The target is an endolysin, or possibly one domain of it, from a family of enzymes that bacteriophages use to break down bacterial cell walls.

Target sequence: MNSKLKAILLAAGLSSAAITGAQLTDKWEGNSLSVYVDAVGVLTACRGHTSKDLKLDQIFTEQQCMEIFAKDIAKEDKQLLSLTAPVTLTHSEHAAYLSFLHWAGYGNFASSTLRKKLLAGDRVGACKELTQACSTNKQTGERVCNGWTYGTDLFGNKVRLNGLIKRRVEEQTICLSELMAGGITQ

The binder is a 64-residue minibinder with this starting sequence: SRERKEAVLRALRRFVENLNEDVDYSAEAHRKAIDKFLERFGQPRSDFEYIWKDGKAVEVRLRR

A model of the two together, with the target as the first chain:
Amino acid sequence: MNSKLKAILLAAGLSSAAITGAQLTDKWEGNSLSVYVDAVGVLTACRGHTSKDLKLDQIFTEQQCMEIFAKDIAKEDKQLLSLTAPVTLTHSEHAAYLSFLHWAGYGNFASSTLRKKLLAGDRVGACKELTQACSTNKQTGERVCNGWTYGTDLFGNKVRLNGLIKRRVEEQTICLSELMAGGITQ
Amino acid sequence: SRERKEAVLRALRRFVENLNEDVDYSAEAHRKAIDKFLERFGQPRSDFEYIWKDGKAVEVRLRR
Repeated sequence: MNSKLKAILLAAGLSSAAITGAQLTDKWEGNSLSVYVDAVGVLTACRGHTSKDLKLDQIFTEQQCMEIFAKDIAKEDKQLLSLTAPVTLTHSEHAAYLSFLHWAGYGNFASSTLRKKLLAGDRVGACKELTQACSTNKQTGERVCNGWTYGTDLFGNKVRLNGLIKRRVEEQTICLSELMAGGITQ
Repeated sequence: SRERKEAVLRALRRFVENLNEDVDYSAEAHRKAIDKFLERFGQPRSDFEYIWKDGKAVEVRLRR
């Protein structure tokens, strides 16, 4: 993450945990000054920013992308803290879940088994949902426990995305890091 | 227009890269995904040339 972006995030008043989460998101989302279409057909720009108003011929400046990212992260951090209250997240949990929320969105996080486990005190189980969450294939009825690694492609089918597998593994490793190291009990 | 075709080309190149890196498609599904992309943006397949490897596009450019 470049120093200008870090300074913008600091100036926005984000905690060190939220900045660590933003660094993780920046790593996995990359940055694009032009609008592109991701593997599942979603118009995307900057650091994973999606909007119904994006157009293929739209070009952003580096400064615009940094400002969009800071605004998105600040909003998502407020959402995360609201969704996880009254749990006090470790630094590592906060960073990992903020990165996951940027991708998953509010609704997916709010309804997730991950959130249910976290609020019930199962901190380790919540982290492991990133790679092990179960879902049922609506077409076959098959239940698989492959984590949050799927997108809905242009045909309406769920497809497993290699980049999401790698990202979920790193997010889970970070999520667990303070729980396994320090014996944090809530 | 030329600008629109260039914008679509840029997006199509990135889309093909993302397909090859992220999705475990058959060659048939890969080609159908490209067709779906072009349909969405109203561009004929004939505007572009493709280099294929193992049934999947690895390079795209504007047809002369």

The site spans the target's strand and loop residues from Tyr36 to Leu43, a loop carrying Leu56 and Asp57, and a stretch from Asp153 to Gly163. The binder meets it with two helices and the loop between them. All structures and outcomes here are computed, not measured. Each candidate adds a substitution to the current lead, the best design so far, and is compared with it.

## Position 50

The binder's Tyr50 lies on a strand and has no steady contact with the target. Y50F removes its hydroxyl. Is the predicted binding tighter, looser or the same?

About the same. Phe50 also stays clear of the target, so the hydroxyl probably has no part in the interface. The starting design remains the current lead.

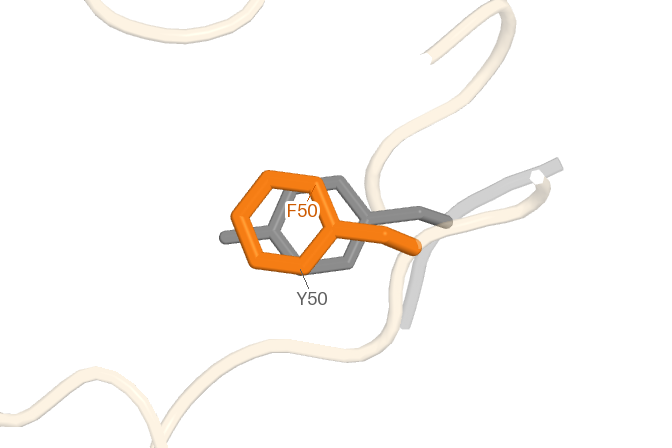
Y50F, with the old side chain in gray and the new one in orange; target residues, blue in these close-ups, are too distant to appear here. In every panel, a dashed line is a polar contact in that particular model; only those that persist from model to model count as bonds in the text.

## Position 22

The binder's Asp22, in the first helix, makes a backbone-to-backbone hydrogen bond with the target's Asn162 and also bonds to the backbone of Gly163. Does D22E gain or lose predicted affinity?

It gains. Glu22 keeps those bonds, adds another to the Asn162 backbone and rests against the target's Ala39, which the binder's Leu19 now touches too. The extra methylene probably lets the carboxylate reach more of the backbone in this helical stretch of the target. D22E joins the current lead.

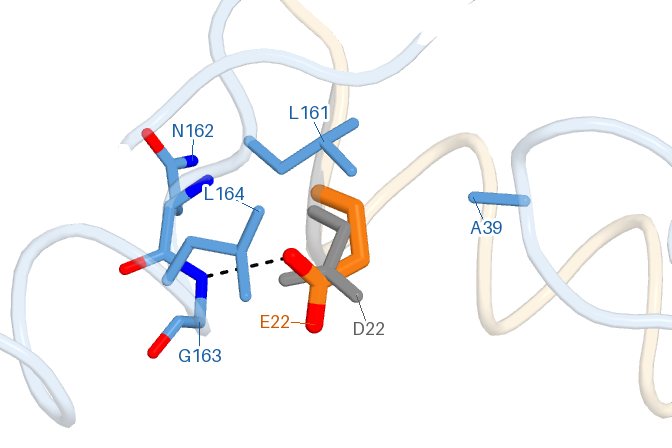
D22E beside the target's Ala39, Asn162 and Gly163.

## Position 14

Arg14, in the binder's first helix, lies against the target's Tyr36. R14E reverses its charge. Is binding preserved in the model?

No, predicted binding is reduced, and Arg14 stays. Glu14 still touches Tyr36, so the contacts alone do not explain the loss. One possibility is that the aromatic ring suits a positive guanidinium group better than a carboxylate.

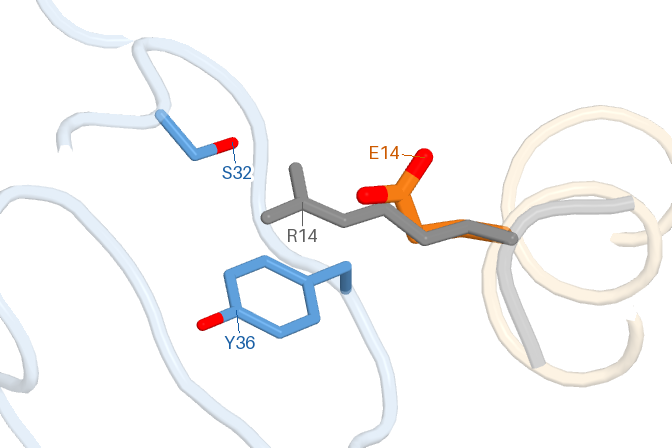
R14E with the target's Ser32 and Tyr36.

## Position 15

The binder's Phe15, on the same helix, nestles against the target's Val37, Asp38, Ala39 and Leu154. Would F15Y be expected to raise or lower binding?

Neither; it would likely leave binding about where it is. Tyr15 keeps the first three contacts and loses Leu154. The shared ring seems to do most of the work, and the hydroxyl finds no hydrogen bond with the target. The current lead keeps Phe15.

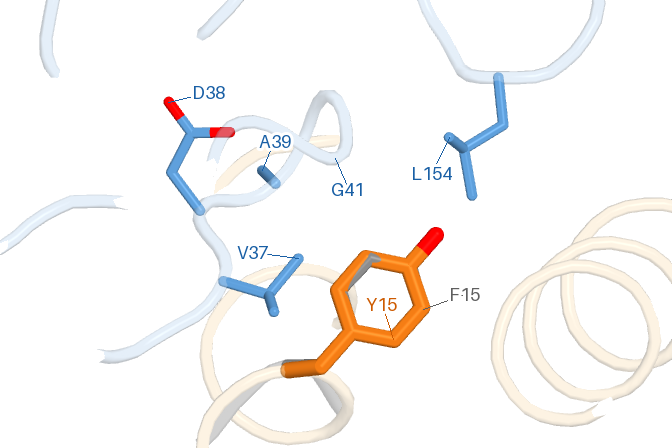
F15Y among the target's Val37, Asp38, Ala39 and Leu154.

## Position 18

Asn18, in the binder's first helix, hydrogen-bonds to the backbone of the target's Val37 and touches Asp38 and Ala39. What happens to predicted binding with N18L?

It goes up. Leu18 gives up the hydrogen bond but keeps Asp38 and Ala39 and also reaches the target's Tyr36. Covering this patch with a nonpolar side chain is probably worth more than a bond from an amide that must first shed water. The current lead now carries N18L+D22E.

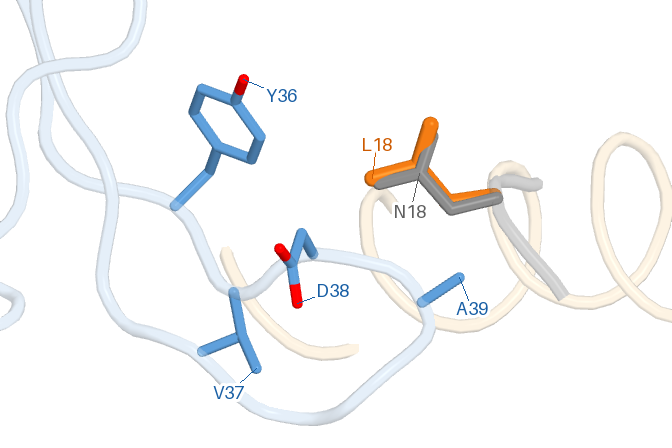
N18L against the target's Tyr36, Val37, Asp38 and Ala39.

## Position 23

The binder's Val23 sits in the loop between the helices and touches the target's Val159. What does the bulkier V23F do to computed affinity?

It lowers it sharply. Phe23 reaches the target's Ala39, Asp153 and Leu161 as well as Val159, but the binder's Phe15 loses its hold on Val37, Asp38 and Ala39. The ring appears to wedge the first helix out of place, so its new contacts come at the expense of more useful ones. Val23 is retained.

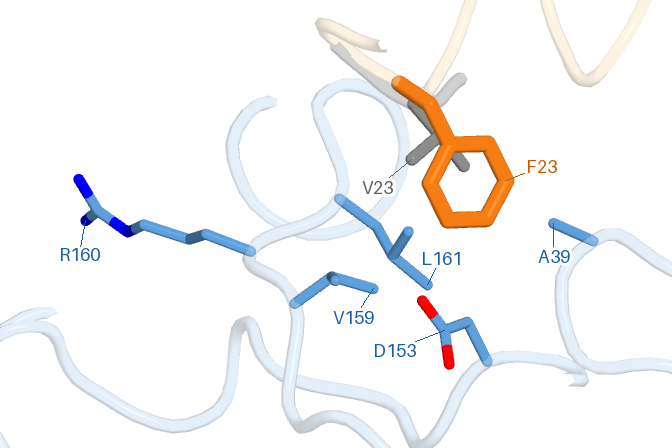
V23F with the target's Ala39, Asp153, Val159 and Leu161.

## Position 32

Lys32, in the binder's second helix, leans on the target's Phe155. Does K32R give tighter, looser or similar binding in the model?

Similar. Arg32 leans on the same ring, and the two long, positive side chains appear interchangeable here. The current lead is unchanged.

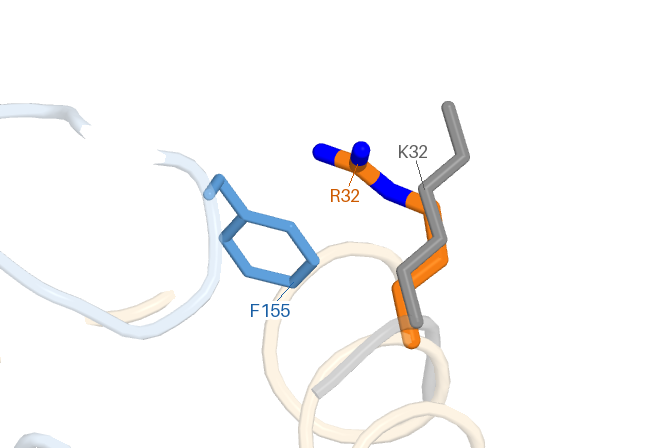
K32R next to the target's Phe155.

## Position 36

One turn along that helix, the binder's Lys36 lies across the target's Leu154 and Phe155. Is K36Y predicted to gain or lose affinity?

Neither; computed affinity is roughly conserved. Tyr36 of the binder touches Leu154 but no longer Phe155, which suggests that this position needs neither its charge nor both contacts. Lys36 stays.

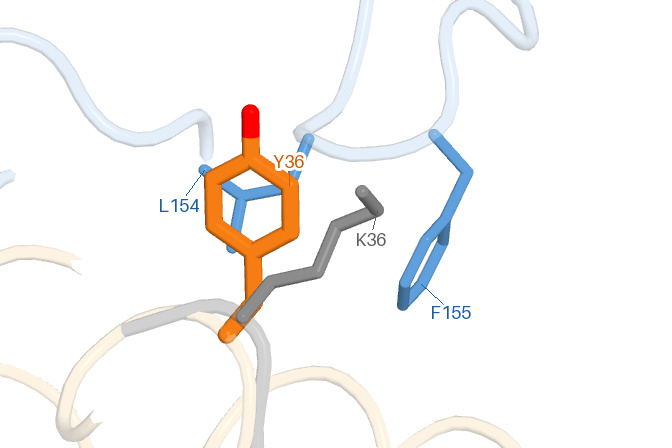
K36Y by the target's Leu154 and Phe155.

## Position 25

Tyr25, in the binder's loop, hydrogen-bonds to the target's Asp153 and rests against it. Y25H substitutes a smaller polar ring. Does binding hold up in the prediction?

No, predicted binding falls steeply. His25 has no steady contact with the target, and the binder's Ala33 loses the target's Phe155. Histidine can donate a hydrogen bond but is probably too short to deliver this one, and the neighboring packing seems to loosen as a result. The current lead keeps Tyr25.

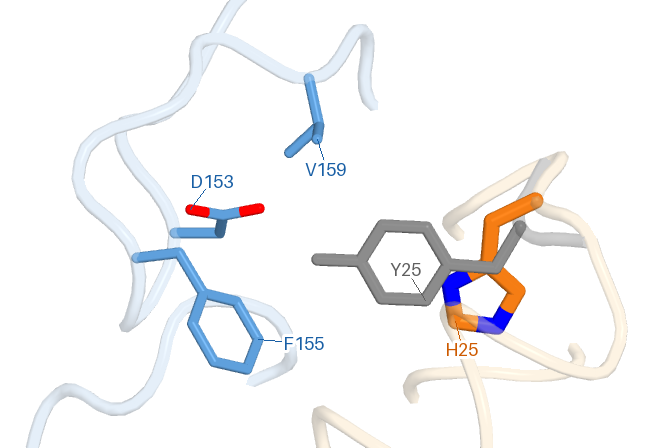
Y25H with the target's Asp153, Phe155 and Val159.

## Position 36 with leucine

K36L puts a nonpolar side chain where the binder's Lys36 meets the target's Leu154 and Phe155. Should we expect it to raise or lower binding?

Neither; predicted binding hardly moves. Leu36 touches both residues, plausibly supplying what the hydrocarbon stem of lysine already provides. The substitution is not carried forward.

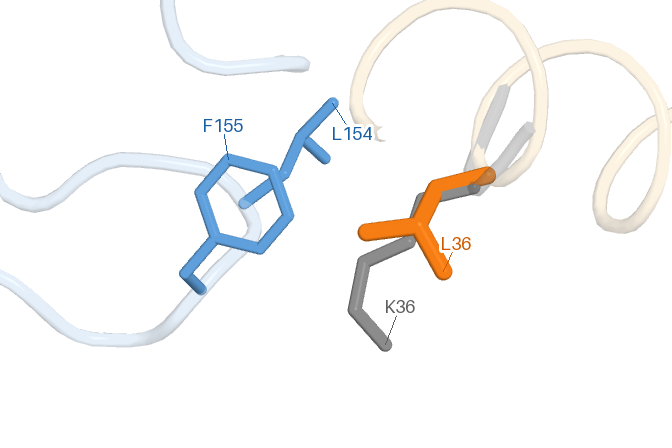
K36L alongside the target's Leu154 and Phe155.

## Position 7

Ala7, early in the binder's first helix, touches the target's Asp57 in the starting design but has no steady contact in the current lead. What happens to binding in the modelled A7I variant?

It likely goes up. Ile7 reaches the target's Leu56 and Asp57, apparently bridging a gap that a methyl group leaves open. Unlike the ring at position 23, this added bulk displaces no other contacts. The current lead becomes A7I+N18L+D22E.

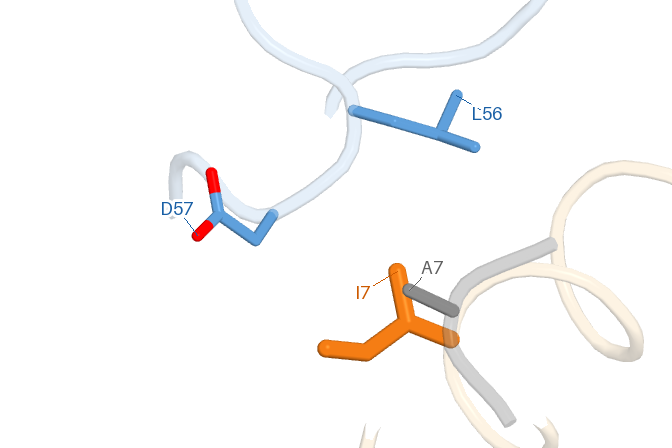
A7I facing the target's Leu56 and Asp57.

## Position 33

The binder's Ala33, in the second helix, sits against the target's Phe155. What does A33D do to predicted affinity?

It lowers it greatly. Asp33 still touches Phe155, but it brings a negative charge close to the target's Asp153, and the bond from the binder's Tyr25 to Asp153 disappears. Repulsion between the carboxylates probably disrupts that pairing. Ala33 stays.

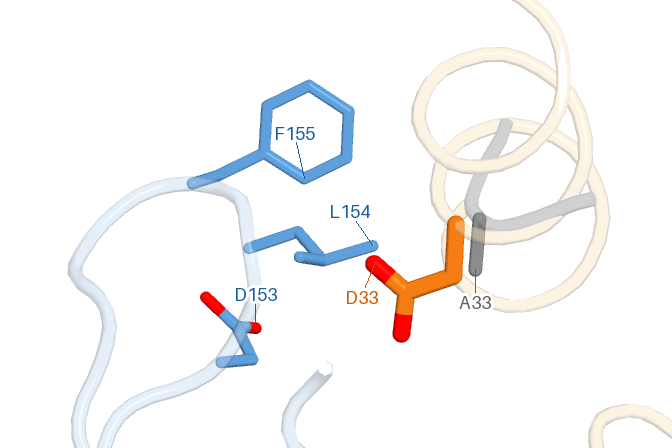
A33D near the target's Asp153, Leu154 and Phe155.

## Position 4

Arg4, near the start of the binder's first helix, only grazes the target's Leu56. With R4L, is the computed binding tighter, looser or the same?

Much the same. Leu4 makes no steady contact, so this position is probably too far out for a nonpolar side chain to help. The current lead keeps Arg4.

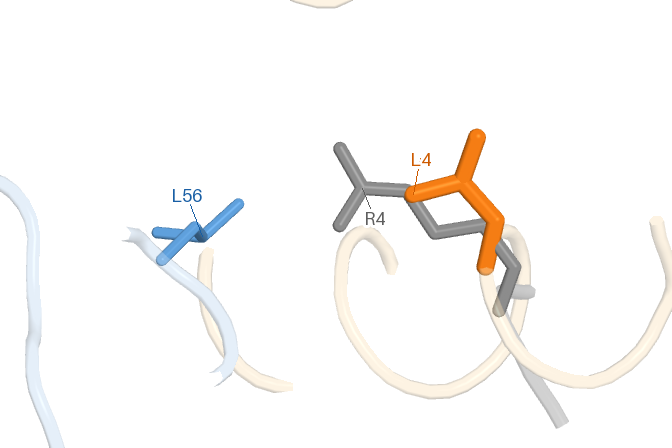
R4L with the target's Leu56.

## Position 32 with arginine

K32R comes up again, now on a lead that includes A7I, with the binder's Lys32 still against the target's Phe155. Does the variant gain or lose predicted affinity this time?

Neither. Arg32 keeps the Phe155 contact, and the isoleucine on the other helix seems not to alter what this position accepts. Lys32 remains.

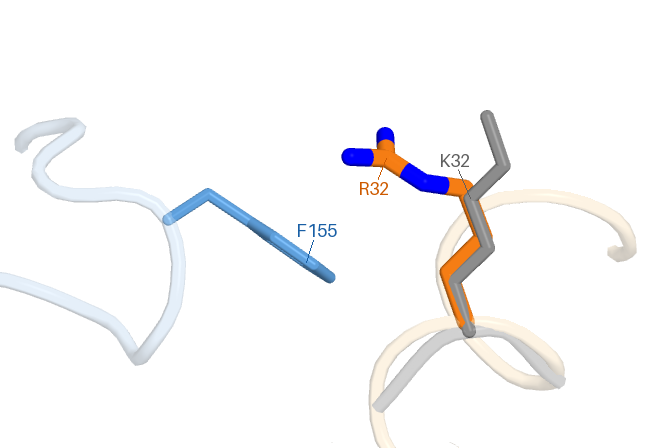
K32R and the target's Phe155.

## Position 25 with asparagine

Y25N places a small amide where the binder's Tyr25 hydrogen-bonds to the target's Asp153. Is predicted binding preserved?

No, it is reduced. Asn25 has no steady target contact, the binder's Phe15 loses Leu154, and its Ala33 loses Phe155. As with histidine, a polar group without tyrosine's reach seems insufficient. The contacts do not explain why this loss is smaller than the one with histidine. Tyr25 is kept.

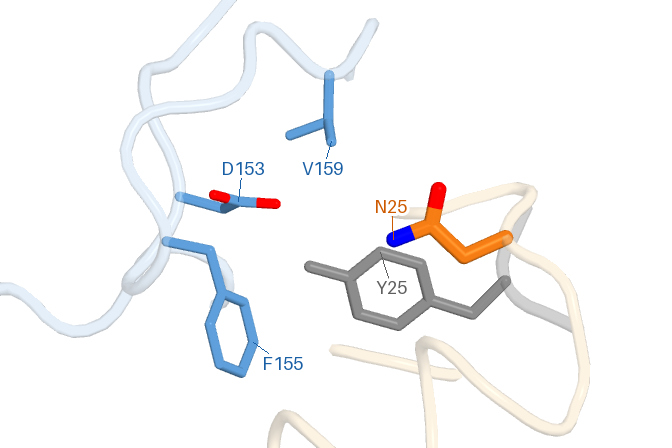
Y25N beside the target's Asp153, Phe155 and Val159.

## Position 40

Arg40, in the binder's second helix, hydrogen-bonds to the backbone of the target's Gly41. Would R40W be expected to raise or lower binding?

Neither, most likely. Trp40 loses the bond and instead lies against the target's Val37, Gly41 and Leu43. The new packing may roughly repay the lost polar interaction. The current lead keeps Arg40.

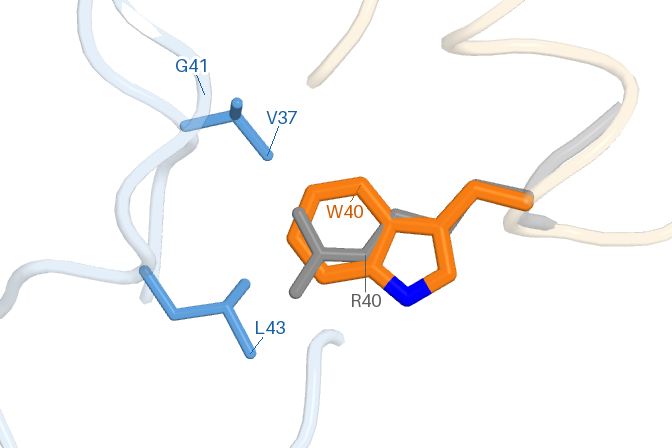
R40W over the target's Val37, Gly41 and Leu43.

## Position 36 with arginine

K36R keeps the positive charge where the binder's Lys36 touches the target's Leu154 and Phe155. What happens to modelled binding?

It stays about level. Arg36 retains both contacts and adds a hydrogen bond to the Leu154 backbone, which may earn little if water can satisfy the same groups. Lys36 is left in place.

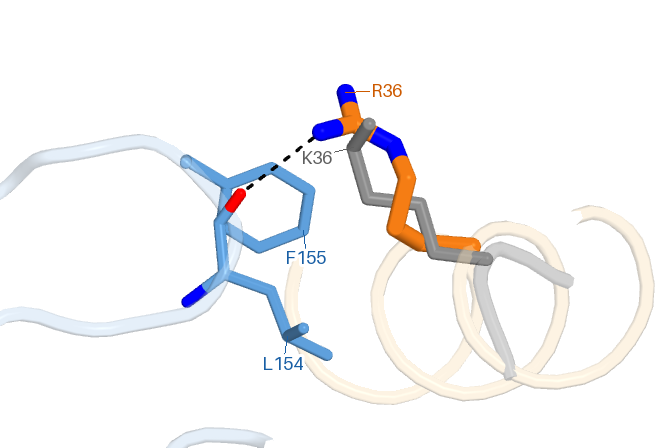
K36R against the target's Leu154 and Phe155.

## Position 32 with glutamine

K32Q removes the charge from the binder's Lys32, which rests on the target's Phe155. What does it do to computed affinity?

It leaves it essentially unchanged. Gln32 touches Phe155 just as lysine and arginine do, suggesting that this contact does not depend on charge. The current lead stands.

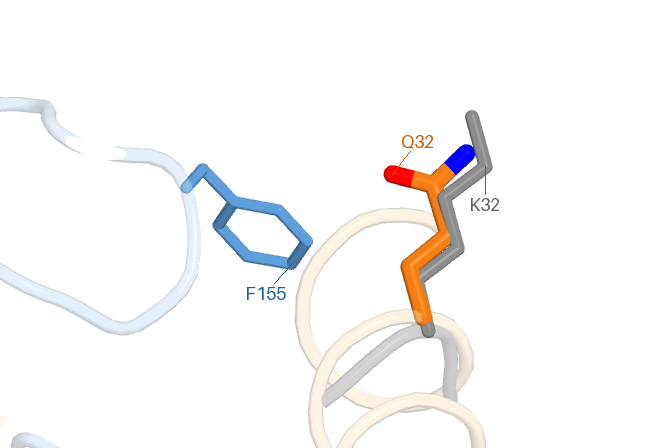
K32Q at the target's Phe155.

## What the target favors

The best design is A7I+N18L+D22E. It is predicted to bind far better than the starting design, and its interface is modelled with confidence.

Final sequence: SRERKEIVLRALRRFVELLNEEVDYSAEAHRKAIDKFLERFGQPRSDFEYIWKDGKAVEVRLRR

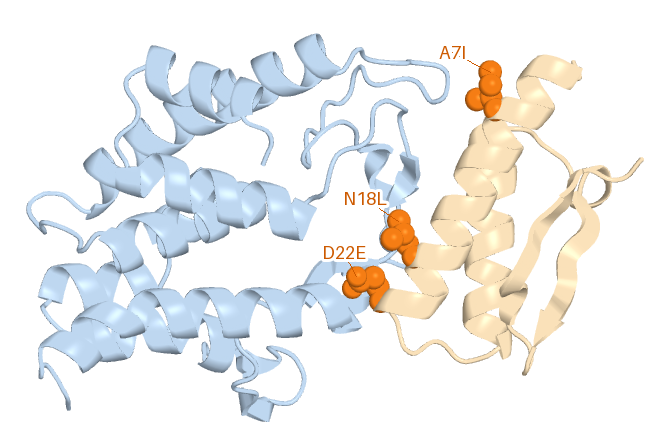
The final complex, with the target in pale blue, the binder in pale orange and the side chains that differ from the start as orange spheres.

Along the binder's first helix, the predictions favor nonpolar side chains that reach the target: isoleucine at 7 against Leu56 and Asp57, and leucine at 18 against Tyr36, Asp38 and Ala39. Position 15 accepts either phenylalanine or tyrosine over the target's Val37 to Ala39. Arginine is preferred to glutamate at 14, beside the target's Tyr36, and glutamate to aspartate at 22, where it bonds to the backbone of Asn162 and Gly163.

Around the target's Asp153, the predictions favor a compact valine at binder position 23, a tyrosine at 25 to supply the hydrogen bond, and a small, uncharged alanine at 33. Binder positions 4, 32, 36, 40 and 50 tolerate the substitutions tried without a clear predicted gain. The changes to avoid, in these models, are a bulky ring at 23, a shorter polar side chain at 25, and a negative charge at 14 or, especially, at 33.